# Mutating a helical minibinder against stage III sporulation protein AH

The target, stage III sporulation protein AH from *Syntrophaceticus schinkii* (possibly a single domain of it), had the sequence: MLKEIAGNPASSVETRDHAQQQLMKITERTAREVELEKLVVAQGFKDAVVLIQDQSATVIIQGTSLSGSEAEKIKDVVGRVALLEPGSIYVIPKP

The starting binder, of 63 residues, had the sequence: MKKSREELLAEYMGAIEQARDNVYNMIKNMDDDDGDEDFGEIREYRRFYRELLEEFIEELAEQ

Backbone model:
């Protein structure tokens, strides 16, 4: 359905292409955030919220505290998947 | 009143980005250690943002 709608007006290629690209960009970013949240939980954490910016990411971990080694594990996973420098990844525990 | 595809995209893009910015700003303002804000509030705002995205996809499919 979405593909059919996005491809319908062939005469407005630029307008359709722009709308389709923006939808793909938002959807890919959201899917990436979901993927990263699942990978962080797979590391042994209760739950996580990941917000990806253009060149940074913020990871909120369910918990009262976070060890240095736990933060490094999260930064490693997120950095590899999101292609971000570890210094651009912010990990914050929240109970 | 009919809205164009571009108008619908602009309205939903704006709302989605604002919802993400609100979550990000909430997180930035929560670096204090008073303990009242928690993970559950952040999860609710993320859920709201993702529900807006799903609604956006459905609105485009219905056009």
């Amino acid at each position: 359905m979405l593909k059919e709608i996005a491809g319908n007006p062939a005469s407005s290629v630029e307008t359709r292409d722009h709308a389709q690209q923006q939808l793909m960009k938002i959807t890919e970013r959201t899917a990436r955030e979901v993927e990263l949240e699942k990978l962080v939980v797979a590391q042994g954490f209760k739950d996580a919220v990941v917000l990806i910016q253009d060149q940074s990411a913020t990871v909120i971990i369910q918990g009262t505290s976070l060890s240095g080694s736990e933060a490094e594990k999260i930064k490693d996973v997120v950095g590899r998947v999101a292609l971000l420098e570890p210094g651009s990844i912010y990990v914050i525990p929240k109970p | 009143m009919k809205k164009s595809r571009e108008e619908l995209l602009a309205e939903y893009m704006g709302a989605i980005e604002q919802a993400r910015d609100n979550v990000y700003n909430m997180i930035k303002n929560m670096d204090d250690d008073d303990g009242d804000e928690d993970f559950g509030e952040i999860r609710e705002y993320r859920r709201f943002y993702r529900e807006l995205l799903e609604e956006f996809i459905e609105e485009l499919a219905e056009q």

The binder's two helices lay across a site built from both helices and strands. On the target's helical side, L23, I26 and T30 offered packing surface beside the charged R29, E33 and E37. Its strands presented the hydrophobic V49, L51 and I60, with D47 and K94 nearby. All structures were computed, so every effect on binding described here is a prediction rather than a measurement. Each candidate was made from, and compared with, the best design so far, called the incumbent.

## I16L, R43I and R46S

Binder I16 grazed target I26, R43 formed a salt bridge with target D47, and R46 paired with target E37 while hydrogen bonding to the A48 backbone. With all three mutated, predicted binding was unchanged, and the starting design stayed. Those interactions disappeared, but I43 packed on target V49 and binder R50 reached the backbone of target V50, perhaps compensating.

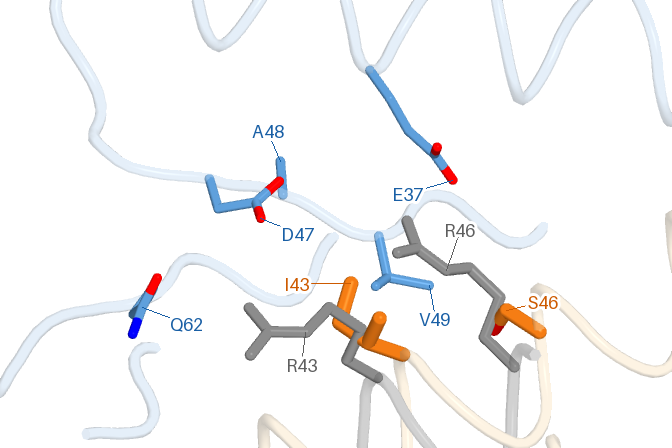
R46S and R43I near target E37, D47 and V49, with old side chains in gray, new ones in orange and target residues in blue. Dashes in these pictures mark polar contacts in a single prediction; a bond that most other predictions lack is treated as absent in the text.

## E6Q

Binder E6 rested against target T15. Its mutation to glutamine tended to leave modelled binding alone and was not kept. Q6 made no steady contact, suggesting that the original one contributed little.

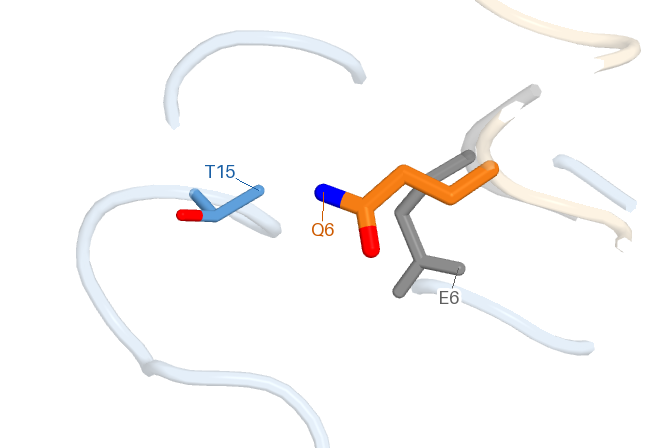
E6Q near target T15, with the old binder laid onto the new pose.

## R5L and F39Y

Binder R5 touched target I5, while F39 sat among target D47, A48, V49, I60, I61, Q62 and K94. Relative to the incumbent, the double mutant was predicted to bind about the same and was set aside. L5 met target R16, and Y39 preserved the ring's packing while adding hydrogen bonds to target D47 and the A48 backbone.

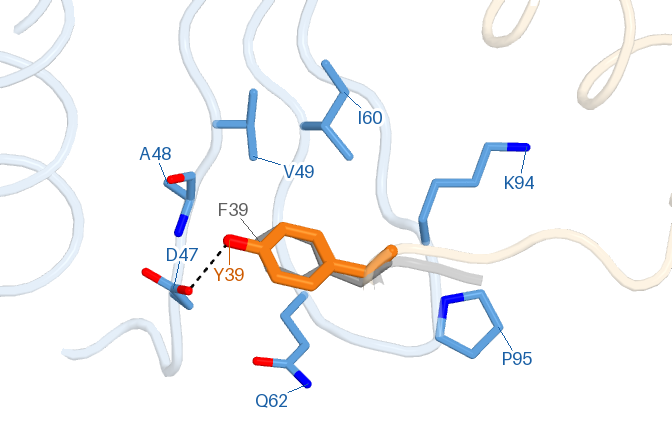
F39Y among target D47, A48, V49, I60 and K94.

## Y24L

Binder Y24 only brushed target L51, Q53 and T58. Leucine produced equivalent computed binding, so the incumbent stood. L24 packed on target L51, and the aromatic ring appeared dispensable.

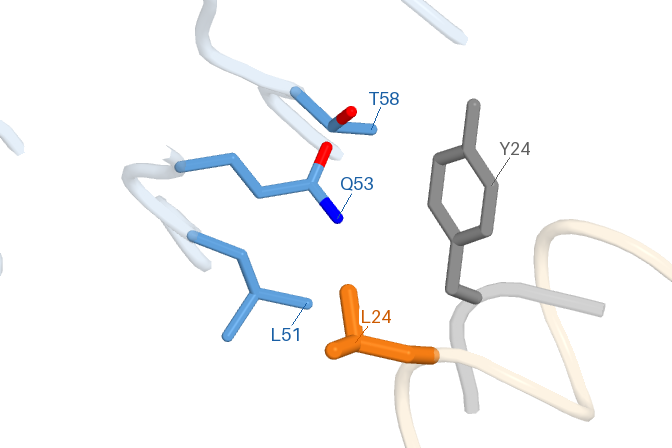
Y24L beside target L51, Q53 and T58.

## R43E and A61V

Binder R43 paired with target D47, whereas A61 had no steady partner. The candidate was predicted to be about as tight a binder as the incumbent and was not adopted. E43 merely grazed target V49, and V61 remained free. That even a charge reversal was tolerated suggested the salt bridge mattered little.

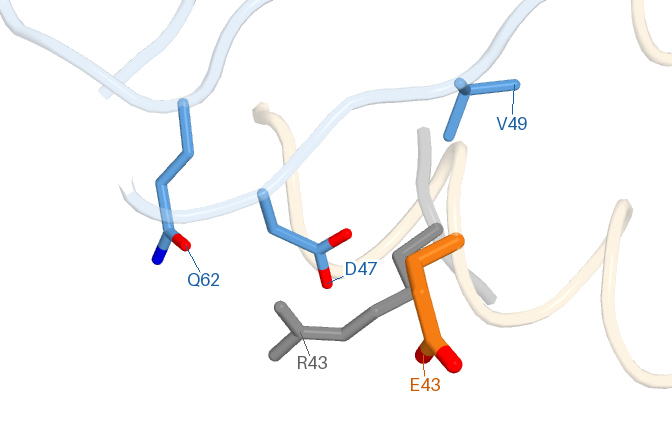
R43E near target D47, V49 and Q62.

## M13L and Y24V

Binder M13 packed on target Q22 and I26, and Y24 lay loosely by target L51. Together the mutations helped predicted binding, and this candidate became the incumbent. L13 extended its packing to target L23, while V24 settled on L51. Branched aliphatic side chains plausibly suited these nonpolar surfaces, although neither mutation was tested alone.

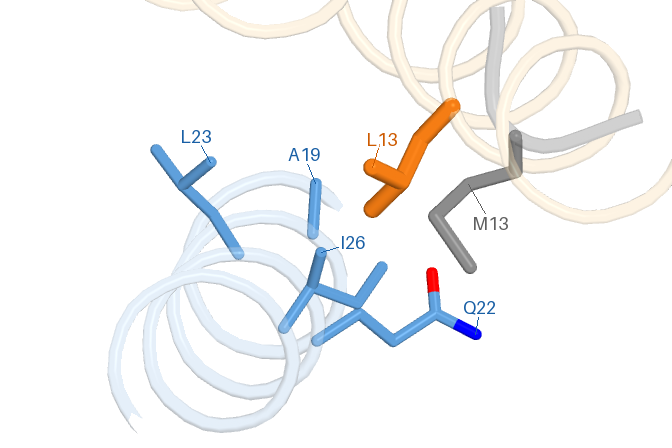
M13L against target A19, Q22, L23 and I26.

## L53T

Binder L53 packed on target I26 and T30. With threonine there, modelled binding weakened, and leucine was retained. T53 scarcely reached target I26 and T27, so the shorter, more polar residue probably left this patch poorly covered.

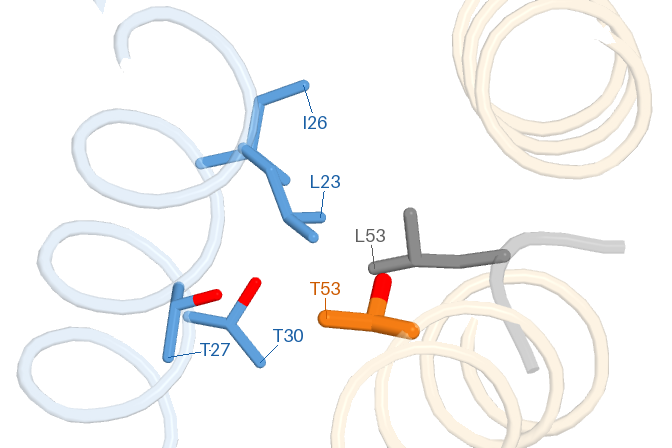
L53T facing target I26, T27 and T30.

## M30L, D31W and F39Y

Binder M30 grazed target K94, D31 had no steady contact, and F39 occupied its pocket by target V49 and I60. The combination tended to worsen predicted binding and was dropped. L30 packed on target K94, W31 met I92, and Y39 again hydrogen bonded to D47. However, binder E17 and Y49 lost their polar links to target R29, which may have outweighed these additions.

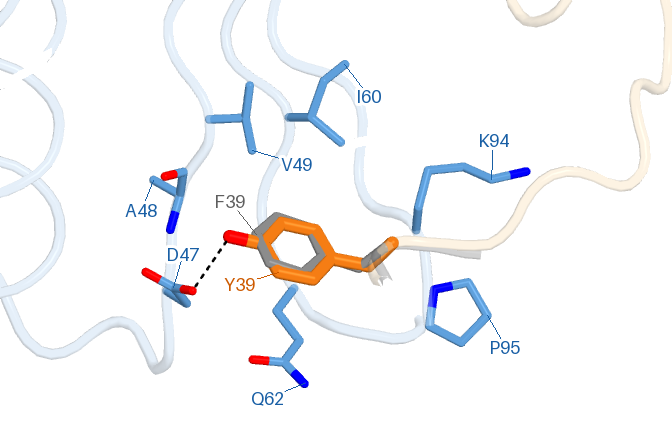
F39Y with target D47, A48, V49, I60 and P95.

## E6D

In the incumbent, binder E6 lay against target S12, T15 and R16. The aspartate variant was expected to bind about the same and was not carried forward. D6 only skimmed target S12 and R16, again suggesting a peripheral position.

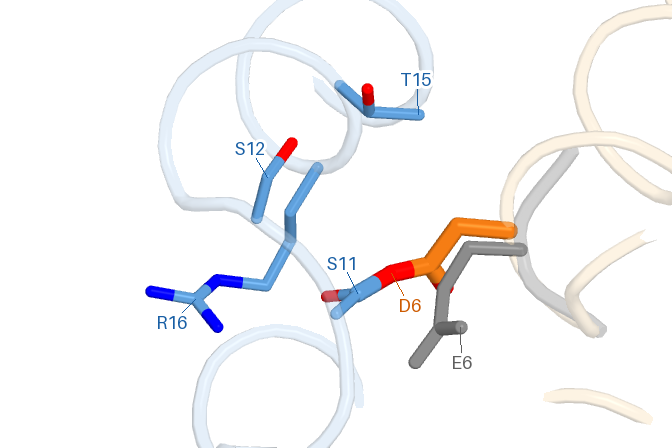
E6D near target S12, T15 and R16.

## E6Q and F39Y

Binder E6 still touched target S12, T15 and R16, and F39 still filled its pocket. Mutating them together produced tighter computed binding and a new incumbent. Q6 packed on target R16, Y39 hydrogen bonded to D47 and the A48 backbone, and binder D21 and N25 gained hydrogen bonds to target Q53. The tyrosine hydroxyl seemed to suit the pocket's polar rim, but neither mutation had been part of an improvement before, so the benefit may have depended on context.

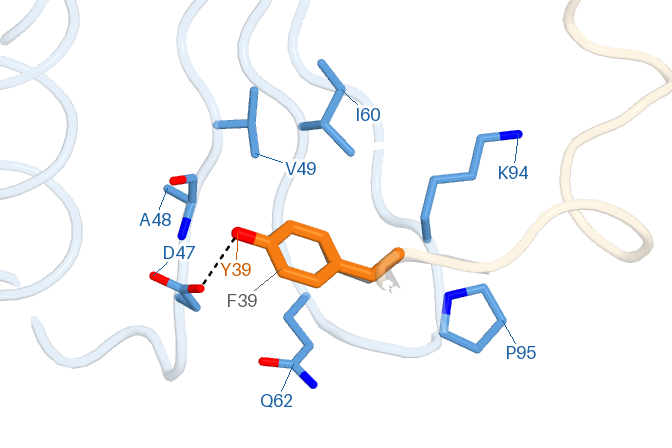
F39Y beside target D47, A48, Q62 and K94.

## R20I and V24A

Binder R20, although close to the like-charged target R29, formed a salt bridge with E33 and a hydrogen bond to the I52 backbone. Binder V24 packed on target L51 and Q53. The double mutant was predicted to be a looser binder and was rejected. The pose shifted, with I20 turning to target I26 and A24 retaining only a glancing contact. Loss of a polar anchor, reduced packing or both could have been responsible.

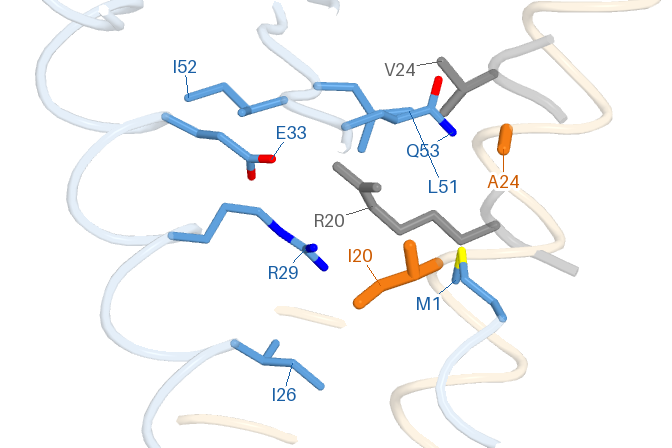
R20I and V24A near target I26, R29, E33, L51, I52 and Q53.

## L8I and A10E

Binder L8 made no steady contact, and A10 brushed target A19 and Q22. These mutations hurt modelled binding and were discarded. Neither new side chain engaged the target, so local contacts did not explain the result, although the more distant hydrogen bonds to target Q53 were lost.

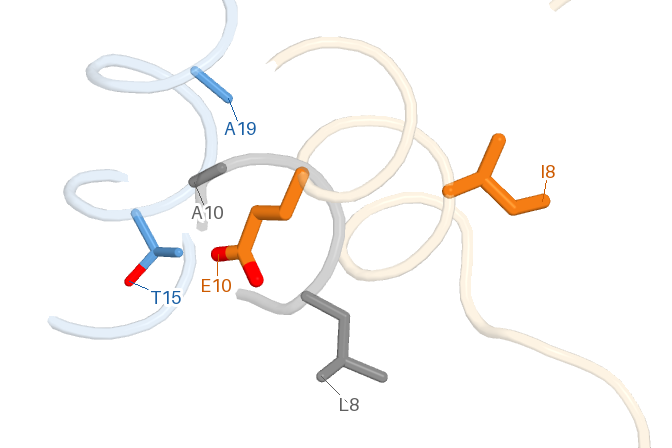
A10E and L8I near target T15 and A19.

## M30L, D36G and R50K

Binder M30 and the loop residue D36 had no steady partners, while R50 packed on target T30 and paired with E33 and E37. Predicted binding weakened, leaving the incumbent in place. L30 and G36 remained unengaged, and K50 kept the packing but not the salt bridges. Lysine may have lacked arginine's reach and hydrogen-bonding geometry, though the accompanying mutations could also have contributed.

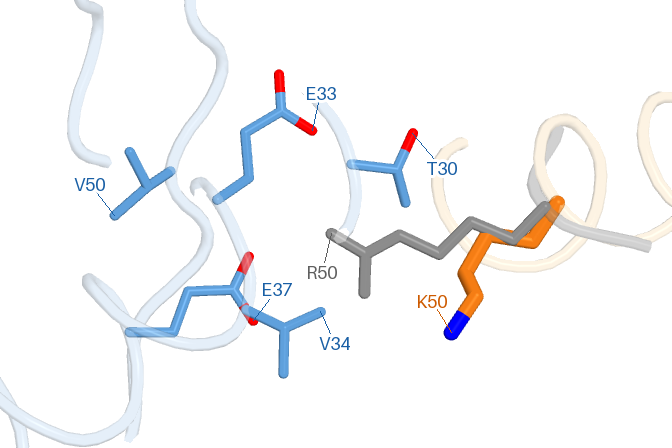
R50K near target T30, E33 and E37.

## D38A

Binder D38 lightly touched target K94 and P95. Alanine improved computed binding and was carried forward. A38 packed on target K94, perhaps because a methyl group fitted against the lysine's aliphatic stem better than a carboxylate that had formed no salt bridge.

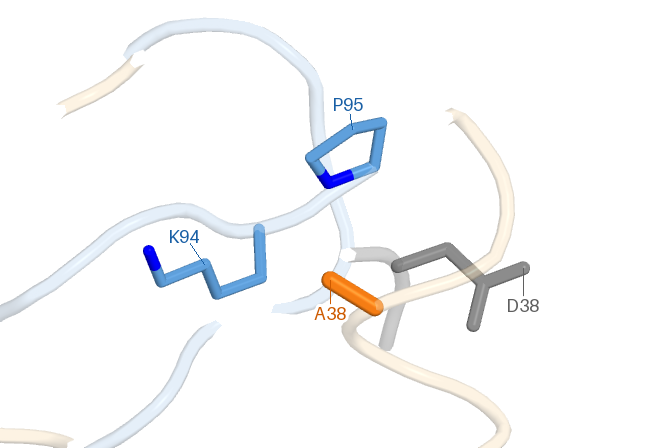
D38A beside target K94 and P95.

## R46A

Binder R46 packed on target V49, paired with E37 and hydrogen bonded to the A48 backbone. Relative to the incumbent, the alanine variant was predicted to bind worse, so arginine stayed. A46 only grazed target V49. This single mutation suggested that the arginine's interactions were valuable, and that their loss had been offset in the first candidate.

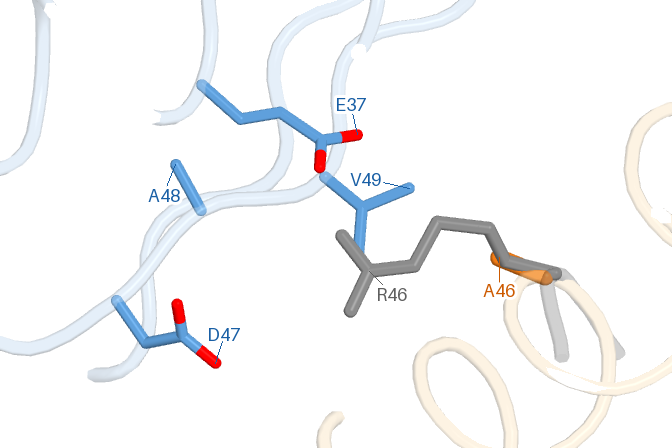
R46A near target E37, A48 and V49.

## A10E, D31W and G35S

Binder A10 skimmed target A19 and Q22, D31 made a backbone hydrogen bond to target K94, and G35 brushed P95. The three mutations produced tighter modelled binding and were adopted. W31 kept that bond and packed on target I92, while binder M30 and D33 gained backbone hydrogen bonds to K94. E10 made no steady contact, and S35 still only brushed target P95. A better-seated helix end and loop was a plausible cause, but A10E and D31W had each appeared in a poorer candidate, and neither could be credited alone.

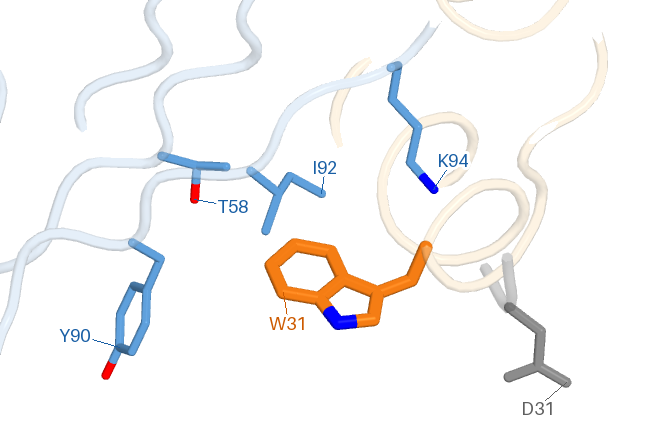
D31W near target T58, Y90, I92 and K94, with the old binder laid onto the new pose.

## L9N, Y49F and E62A

Binder L9 made slight contact with target L23, Y49 packed on I26 and hydrogen bonded to T30, and E62 was unengaged. The resulting candidate was predicted to be a tighter binder and replaced the incumbent. N9 hydrogen bonded to target D17 and Q20, F49 packed on I26 and T30, and A62 stayed free. The gain may have come from placing an amide among polar partners and a plain ring on a largely nonpolar patch.

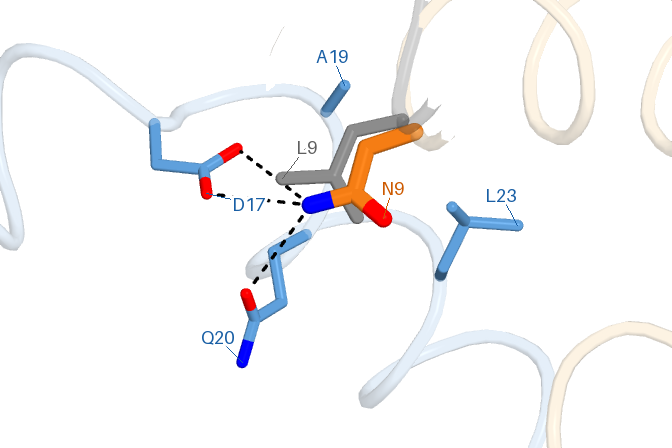
L9N near target D17, Q20 and L23.

## N9F, D33S and R46S

Binder N9 hydrogen bonded to target D17 and Q20, D33 made a backbone bond to K94, and R46 engaged E37, A48 and V49. Mutating all three greatly hurt predicted binding, and the incumbent was kept. S33 preserved the backbone bond, but F9 merely packed on target Q20 and S46 only on V49. Binder Y12 and I16 also left target L23. Losing polar anchors on both helices probably contributed, even though binder R43 took up a salt bridge with target E37.

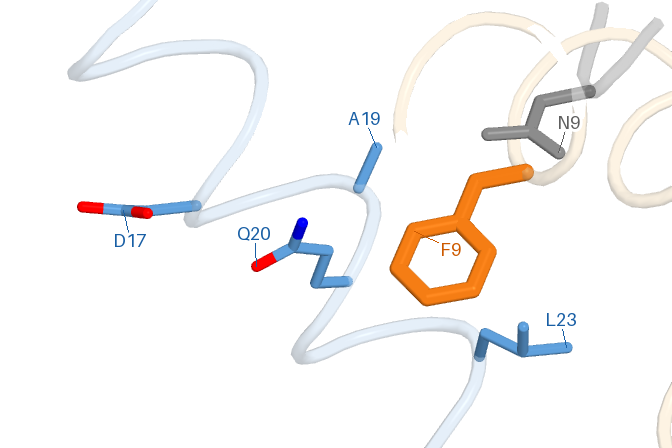
N9F near target D17, Q20 and L23.

## The final design

The best design overall carried E6Q, L9N, A10E, M13L, Y24V, D31W, G35S, D38A, F39Y, Y49F and E62A. It was predicted to bind far better than the starting binder, with a confidently modelled interface.

Its sequence was: MKKSRQELNEEYLGAIEQARDNVVNMIKNMWDDDSDEAYGEIREYRRFFRELLEEFIEELAAQ

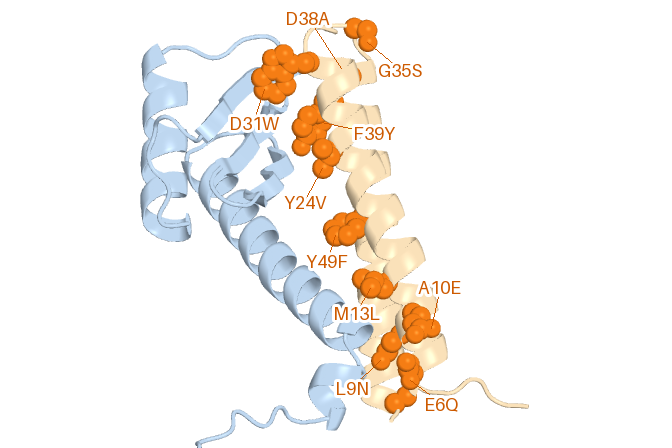
The final complex, with the target in pale blue, the binder in pale orange and side chains that differ from the start as orange spheres.

## What the target wants from a binder

The predictions favored hydrophobic coverage of target L23, I26 and T30, supplied by binder L13, I16, F49, L53 and F56. Over the target's strands, they favored aliphatic residues at binder positions 23, 27 and 42 and an aromatic ring at 39, where tyrosine could also reach target D47. Alanine at binder position 38 suited target K94, while tryptophan at 31 covered target T58 and I92, although its benefit was never isolated.

Around this packing, the favored designs held arginine at binder position 20 for target E33, arginines at 46 and 50 for target E37, and asparagine at 9 for target D17 and Q20. Of these, only R46 was tested alone. Binder positions 6 and 43 appeared tolerant. The predictions argued most directly against a small polar residue at binder position 53 or an uncompensated truncation of R46, and more tentatively against hydrophobic replacements for N9 and R20 or lysine in place of R50.